# Design review: a minibinder for an Aeromonas DUF968 protein

The target was a DUF968 domain-containing protein from Aeromonas, possibly a single domain of it.

Target sequence: MAELRGRIKAKPVVKAIDPEPPMLHIPRPKMKRWESANYLAFVRQLPCVVTGQTDGIEAHHVVGHGLSVMGSKTHDLMAFPLCHQAHMELHNNGWQRWEQAHGSQLDHVAMTLNKAAGLGVFG

Starting binder sequence: QSKRALELLEKLENNESLTREDFEEFADLFVSHYAPDRFDEEQREILRDAIEELFYVLYRAGRREMIKEQFKAIISSNQ

Here is the predicted structure of the unmutated complex.
Amino acid sequence: MAELRGRIKAKPVVKAIDPEPPMLHIPRPKMKRWESANYLAFVRQLPCVVTGQTDGIEAHHVVGHGLSVMGSKTHDLMAFPLCHQAHMELHNNGWQRWEQAHGSQLDHVAMTLNKAAGLGVFG
Amino acid sequence: QSKRALELLEKLENNESLTREDFEEFADLFVSHYAPDRFDEEQREILRDAIEELFYVLYRAGRREMIKEQFKAIISSNQ
């Protein structure tokens, strides 16, 4: 019964966070989605993240990345500025191919959020 | 608060595992810093939940640098 203890064991491959952590024990409020016309108006004032144009900017809500699965429509916080043409390109090519060309939607949302925070949009 | 914020930043820089409580605290710090008592409590909770979800999705997608930058900004502004 004296088996040599394995010296080389793969460390448990545990993701840093559960793939789907238990949703907060606090249920989302009755209004689960954060909605802010003010935030979307701010986003529409920013240049398109693809073209840099400032005319005809739409506030595009992220598609994919588990956000649509978490809710039918995601928070207004998850929006970033796109001109109409870049928005149509995303629909036509799909978000994965679009991101290969233009960067992750998540990075664009995070940068948009950083601008909003720095400009006092939240307070 | 500052001690906890520094602990969270260290976990990110060392690629340590984050817990659900860590993401809750990220969101609390963000909302406390950028959206103080001007919103009613329900709206602040909804925003907090949205921020927490964004940070979780960023972390899971390997987009940790944006989280670090925002957290460093919060810590520096509080100092």

All structures and changes in binding described here were computed predictions, not measurements.

## Candidate 1

The binder swaps Ile46Ala and Glu69Asp left the modelled interface about level with the parent sequence, the best design so far. The binder repositioned, but alanine in helix 3 still met target Trp34, suggesting that this contact needed little bulk. Position 69, in helix 4, engaged the target in neither form. The starting design remained the parent.

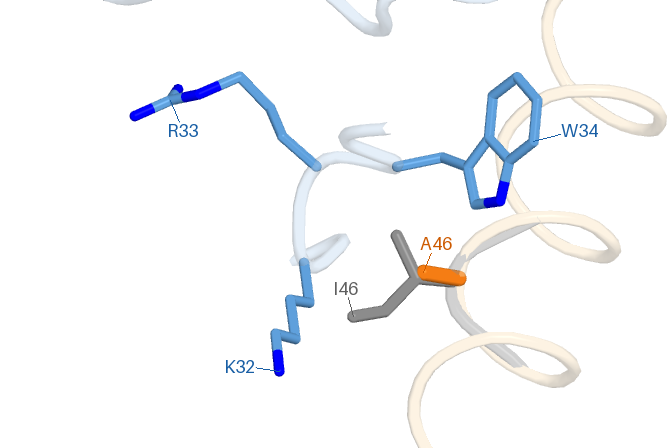
Ile46Ala near target Lys32, Arg33 and Trp34, with the old binder overlaid on the new pose (old side chain gray, new orange, target residues blue). Here and below, any dashes link polar atoms that lie close in one sampled model; the text follows the consensus of the predictions, so the two can differ.

## Candidate 2

With Asp37Gly, Tyr59Gln and Glu69Asp, the binder outperformed its parent in silico. Gln59 in helix 3 gave up tyrosine's contact with target Ile17, and the other swaps made no lasting contact. As the binder resettled, its Glu52 formed a salt bridge with target Arg28 and its Arg60 hydrogen-bonded to the target's His65 backbone. These polar links may have outweighed some lost packing and binder Arg20's approach to the like-charged Arg28. All three swaps were carried forward, with none individually credited.

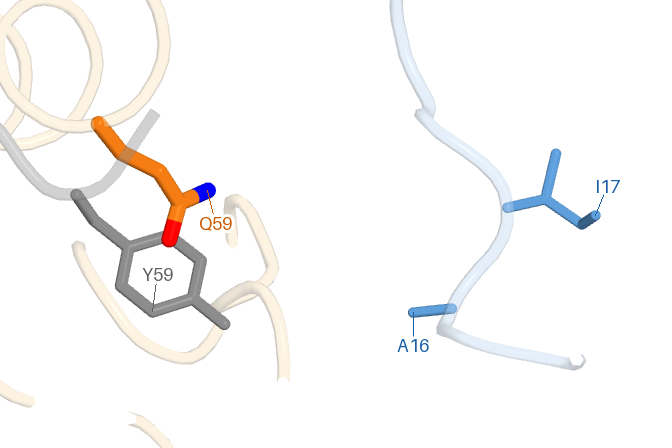
Tyr59Gln beside target Ala16 and Ile17.

## Candidate 3

The modelled interface deteriorated sharply under Asn15Phe, Asp49Ser and Arg63Gln. Binder Arg63, in the loop after helix 3, had formed a salt bridge with target Asp107; neutral glutamine could only rest against it. The binder moved and lost the links from its Glu52 and Arg60 too. Positions 15 and 49 made no lasting contact, so the missing charge at 63 was the likeliest cause.

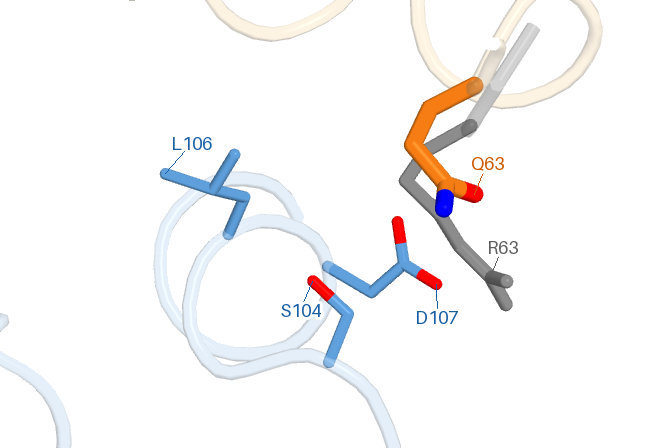
Arg63Gln with target Ser104, Leu106 and Asp107.

## Candidate 4

Asn14Met, Tyr34Phe and Tyr56Phe together underperformed in silico. Phe34 in helix 2 kept its contact with target Ala117 but lost a backbone hydrogen bond to target Gly123. That bond never involved the tyrosine hydroxyl, so its loss probably reflected the binder's changed position. Phe56 picked up target Pro21, while Met14 stayed clear.

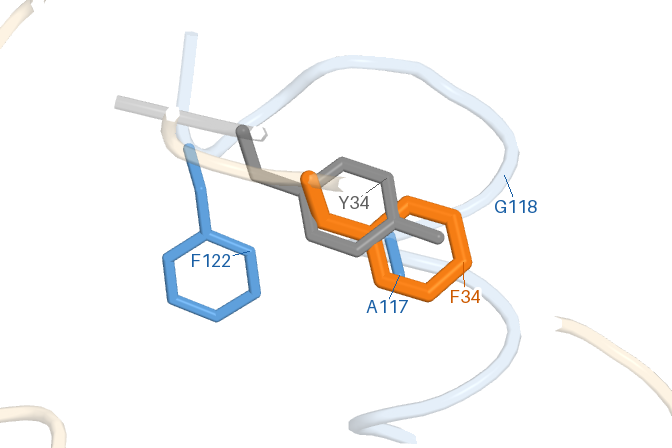
Tyr34Phe near target Ala117, Gly118 and Phe122.

## Candidate 5

Combining Glu52Gln, Leu58Phe and Ala73Val made the modelled interface deteriorate. Neutralizing position 52 removed its salt bridge to target Arg28. Phe58, also in helix 3, reached target Ala110 as well as Leu106, but binder Ile51 lost target Leu113, hinting that the ring disturbed nearby packing. Val73 lost alanine's faint contact with target Asn114.

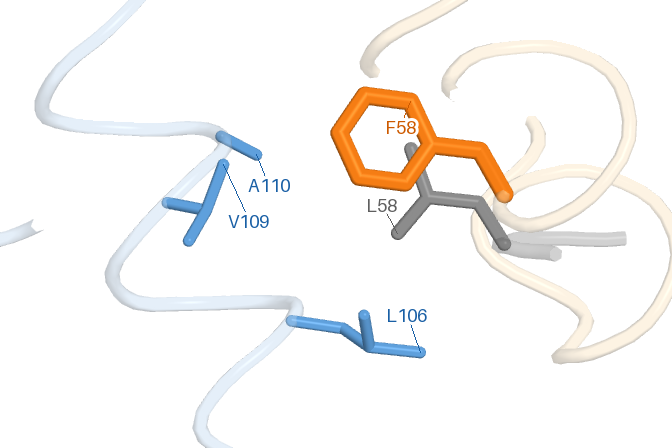
Leu58Phe against target Leu106, Val109 and Ala110.

## Candidate 6

The candidate carrying Thr19Leu, Ile46Phe and Ala50Gln underperformed by a wide margin in silico. Phe46 retained target Trp34 but lost Lys32, Gln50 still lay against target His75 and Leu77, and Leu19 made no lasting contact. The binder shifted, breaking salt bridges from its Glu42 and Glu52 to target Lys32 and Arg28. Larger side chains on this face of helix 3 may have displaced it.

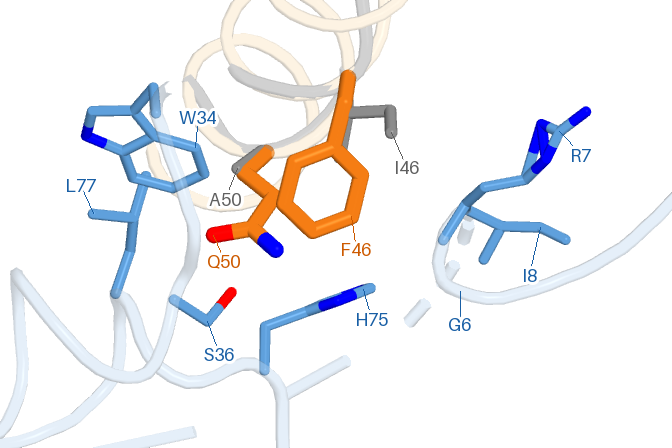
Ala50Gln and Ile46Phe near target Trp34, His75 and Leu77, with the old binder overlaid on the new pose.

## Candidate 7

Tyr34His, Ile51Thr and Leu54Phe brought a large deterioration in the modelled interface. In helix 3, Ile51 had nestled against target Leu77 and Leu113, whereas the smaller, polar threonine only grazed Leu77. Phe54 added target Leu106, Ala110 and Leu113 to leucine's Met78 and Val109. His34 gained target Phe122 but lost the Gly123 backbone bond. Wider contact apparently could not replace a well-fitted aliphatic pair.

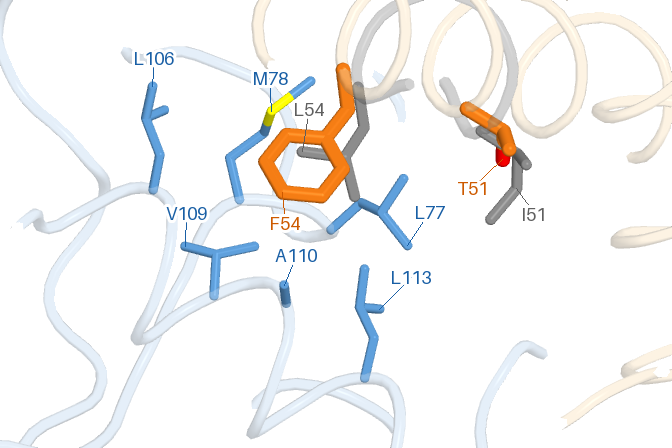
Leu54Phe and Ile51Thr among target Leu77, Met78, Val109 and Leu113.

## Candidate 8

After Arg38Met, Glu53Gln and Arg60Gly, the binder underperformed its parent in silico. The binder repositioned, and Met38, in the loop before helix 3, only skimmed target Phe122 and Gly123, where arginine had lain closely. Gly60 lost the hydrogen bond to the target's His65 backbone and may have loosened helix 3. Gln53 gained hydrogen bonds to target His75 and the Gly66 backbone, seemingly too little to compensate.

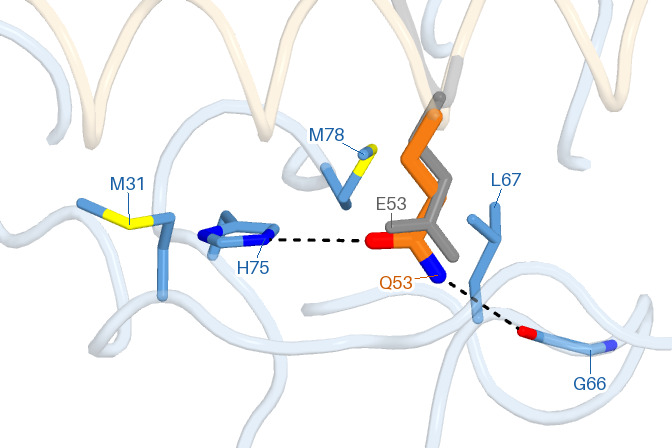
Glu53Gln with target Gly66, Leu67 and His75.

## Candidate 9

With Glu52Asp, Leu54Met and Arg63Phe, the modelled interface deteriorated severely. Asp52 kept its charge but no longer paired with target Arg28, perhaps for lack of reach. Phe63 lay against target Leu106 and Asp107 without arginine's salt bridge. Met54 exchanged target Val109 for Leu77 and Leu113 as the binder moved. The broken charge pairs offered a plausible explanation, though repacking may have contributed.

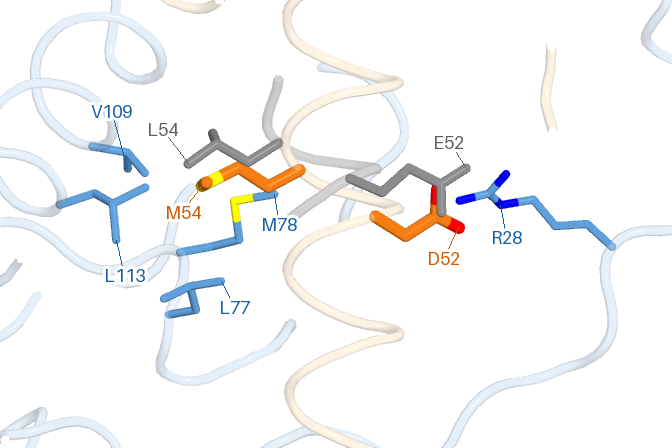
Leu54Met and Glu52Asp near target Arg28, Leu77, Met78 and Leu113.

## Candidate 10

Glu16Trp, Ile46Asp and Ala50Arg underperformed heavily in silico. Asp46 put a charge beside target Trp34 and lost Lys32, while Arg50 traded target His75 for Trp34 and kept Leu77. Trp16 found no partner. As in candidate 6, the binder shifted and its salt bridges to target Lys32 and Arg28 broke, suggesting that this largely hydrophobic patch disfavored bulk or charge.

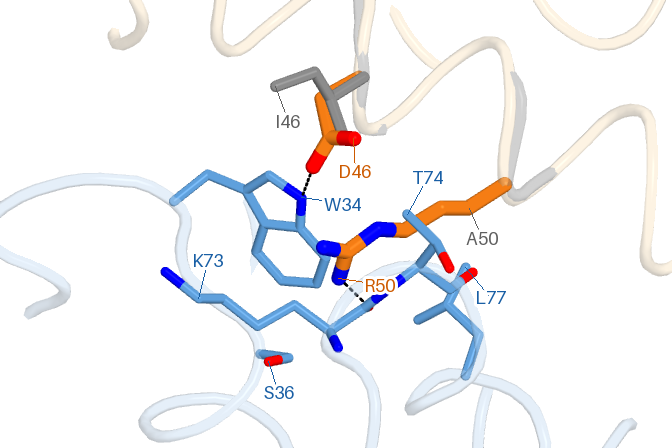
Ala50Arg and Ile46Asp near target Trp34 and Leu77, with the old binder overlaid on the new pose.

## Candidate 11

The swaps Ser17Gln, Phe30Gln and Tyr34His caused the modelled interface to deteriorate. Phe30 in helix 2 had covered target Leu113, Ala117 and Phe122, and polar glutamine held none of them. In the altered pose, His34 reached that patch and bonded to the target's Gly118 backbone instead of Gly123, while Gln17 met target Ile17. Neither seemed to replace the lost hydrophobic ring.

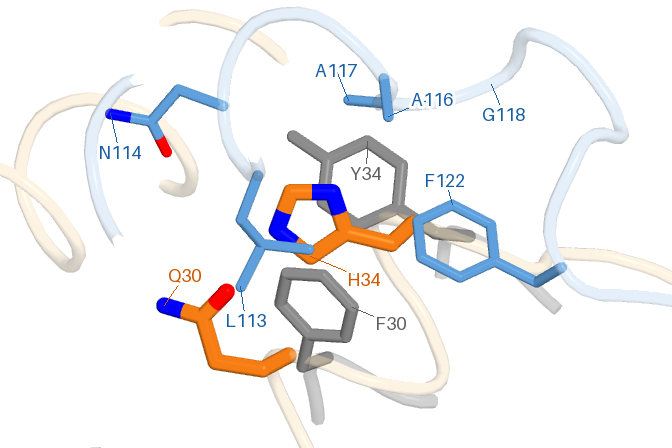
Tyr34His and Phe30Gln beside target Leu113, Ala117, Gly118 and Phe122.

## Candidate 12

Ile46Ala paired with Ile67Leu improved the modelled interface, and this candidate became the parent sequence. Ala46 kept isoleucine's contacts with target Lys32 and Trp34, and binder Arg63 gained target Ser104. Leu67, in helix 4, made no lasting target contact but could have altered the binder's internal packing. The contacts did not clearly explain the gain, and since Ile46Ala brought none in candidate 1, it could not take the credit alone.

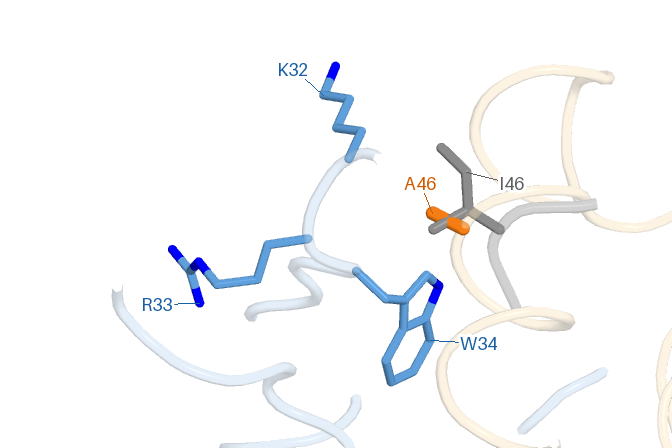
Ile46Ala beside target Lys32, Arg33 and Trp34.

## Candidate 13

Against the new parent, Tyr34His with Gln70Ile underperformed in silico. His34 kept target Ala117 and formed the Gly123 backbone bond, which this parent lacked. Ile70 in helix 4 touched target Asn114 as well as Ala110. Only binder Arg63's contact with target Ser104 disappeared, so the contacts left the decline largely unexplained.

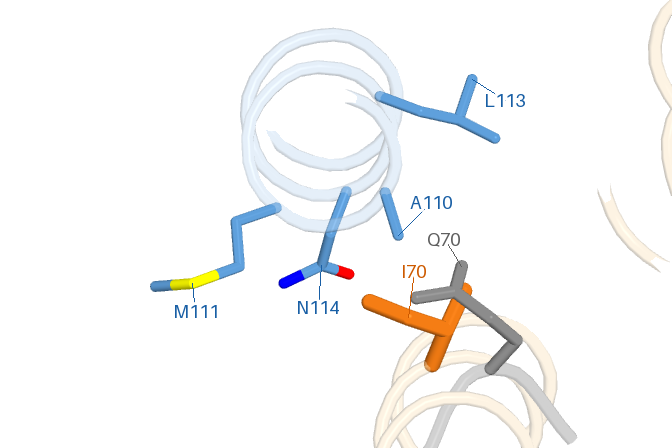
Gln70Ile near target Ala110 and Asn114.

## Candidate 14

The modelled interface deteriorated when Ala46Ile was combined with Gln70Asn. The restored isoleucine met target Lys32 and Trp34, just as alanine had. The shorter Asn70 only brushed target Ala110, Leu113 and Asn114, where glutamine had rested firmly on Ala110. Either added bulk at 46 or reduced reach at 70 could have been responsible.

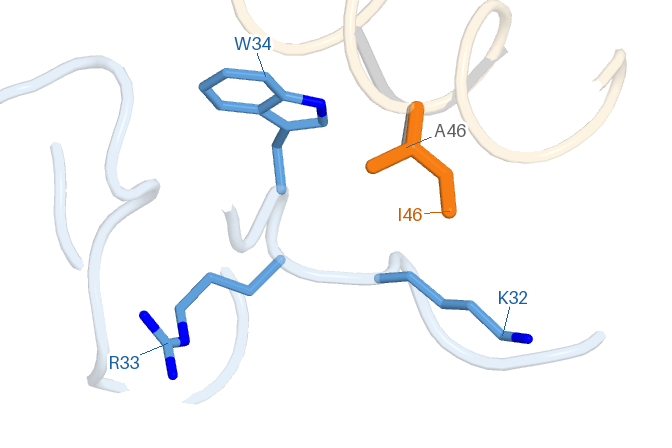
Ala46Ile beside target Lys32 and Trp34, with the old binder overlaid on the new pose.

## Candidate 15

Arg20Gln and Val57Leu roughly matched the parent in silico and were not carried forward. Leu57 in helix 3 kept valine's contacts with target Leu67 and Leu106, suggesting that this hydrophobic site had room for a slightly larger aliphatic residue. Gln20 in helix 2 newly touched target His25, without evident benefit.

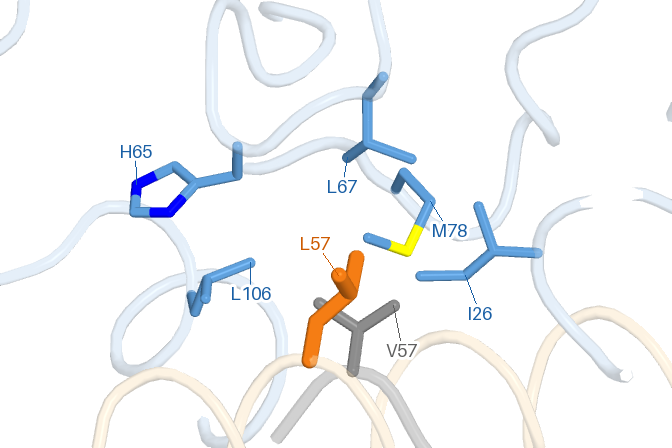
Val57Leu with target Leu67 and Leu106.

## Candidate 16

Arg38Pro and Glu53Asn made the modelled interface deteriorate drastically. Proline lost arginine's hydrogen bond to the target's Val121 backbone and its contacts with Phe122 and Gly123. The binder moved, and its neighboring Ala35 and Phe39 also left Phe122, as though the rigid residue had reshaped the loop. Asn53 only grazed target Leu67, Met78 and His75, where the longer glutamate had made close contact and hydrogen-bonded to the histidine.

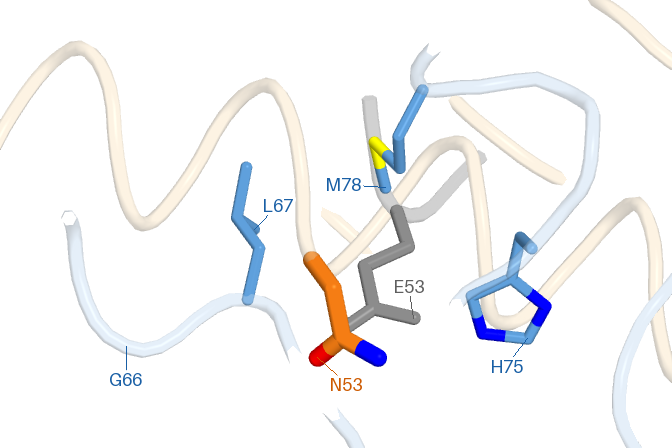
Glu53Asn near target Leu67, His75 and Met78.

## Candidate 17

The pair Phe39Trp and Ala61Gly underperformed in silico. Trp39 retained target Trp34 and Phe122 and added a hydrogen bond to the Phe122 backbone. However, binder Ala35 and Arg38 lost that residue, suggesting that the larger ring crowded its loop. Gly61 gave up faint contacts with target His65 and Leu106 and may have destabilized helix 3.

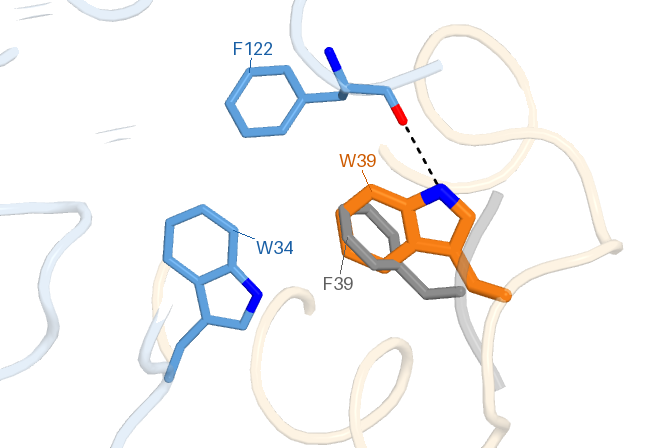
Phe39Trp with target Trp34 and Phe122.

## Candidate 18

Under Arg20Gln, Asp49Asn and Gln70Ile, the modelled interface deteriorated. In this parent, Asp49 in helix 3 formed a salt bridge with target Arg28; neutral asparagine kept only the contact with target Met31. Ile70 sat loosely by target Ala110, Leu113 and Asn114, and Gln20 made no lasting contact. The lost charge was a likely contributor, although Gln70Ile had also accompanied the decline in candidate 13.

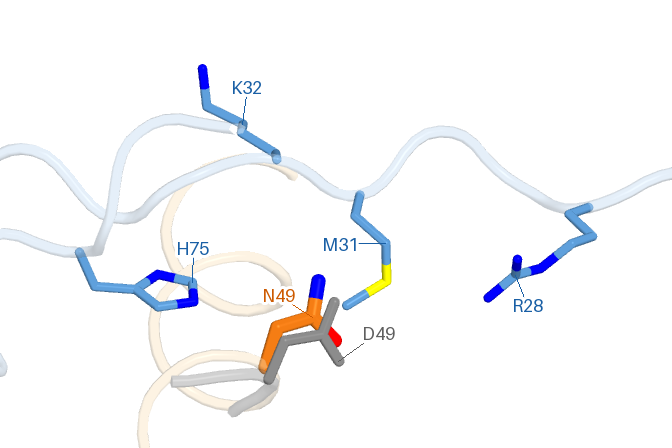
Asp49Asn near target Arg28 and Met31.

## Candidate 19

With Arg38Asn and Arg60Ser, the binder underperformed in silico. Asn38 lost the bond to the target's Val121 backbone and scarcely reached Phe122, while Ser60 lost the bond to the target's His65 backbone. Binder Gln43 gained a hydrogen bond to the target's Glu35 backbone, but the shorter side chains apparently could not match arginine's reach.

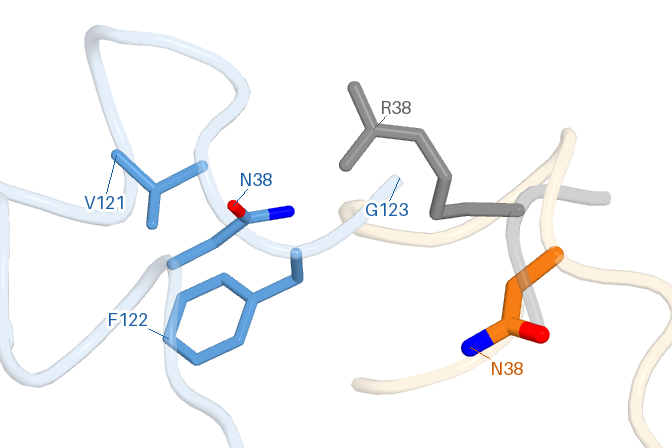
Arg38Asn near target Val121, Phe122 and Gly123.

## The best design and what the target favored

Candidate 12 was the best design overall. It outperformed the start in silico and had a confidently predicted interface, carrying Asp37Gly, Ile46Ala, Tyr59Gln, Ile67Leu and Glu69Asp.

Final binder sequence: QSKRALELLEKLENNESLTREDFEEFADLFVSHYAPGRFDEEQREALRDAIEELFYVLQRAGRREMLKDQFKAIISSNQ

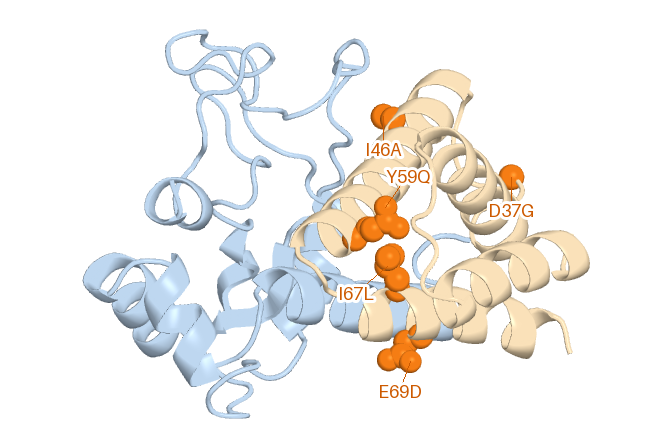
The final complex, with the target pale blue, the binder pale orange and side chains that differ from the start as orange spheres.

Because swaps always came in groups, preferences at single positions remained inferences. The predictions favored a hydrophobic core along binder helix 3, with aliphatic residues at 47, 51, 54, 57 and 58 against target Trp34, Leu67, Leu77, Met78, Leu106, Val109 and Leu113. Small alanines suited 46 and 50. Binder Phe30, Tyr34 and Phe39 supplied aromatic cover around target Ala117 and Phe122, while binder Met66 and Gln70 rested on target Ala110.

Around that core, the models favored acidic binder residues facing target Lys32 (Glu42) and Arg28 (Asp49, or Glu52 in the earlier parent), and a long polar residue at 53 for target His75. They also favored arginine at 63 for target Asp107, and at 38 and 60 for the target backbone at Val121 and His65.

The predictions argued against neutralizing those salt bridges, replacing those arginines, putting bulk or charge at 46 and 50, making 30 or 51 polar, and placing proline at 38. Larger rings at 39, 54 and 58 added contacts but appeared only in candidates with weaker predicted binding.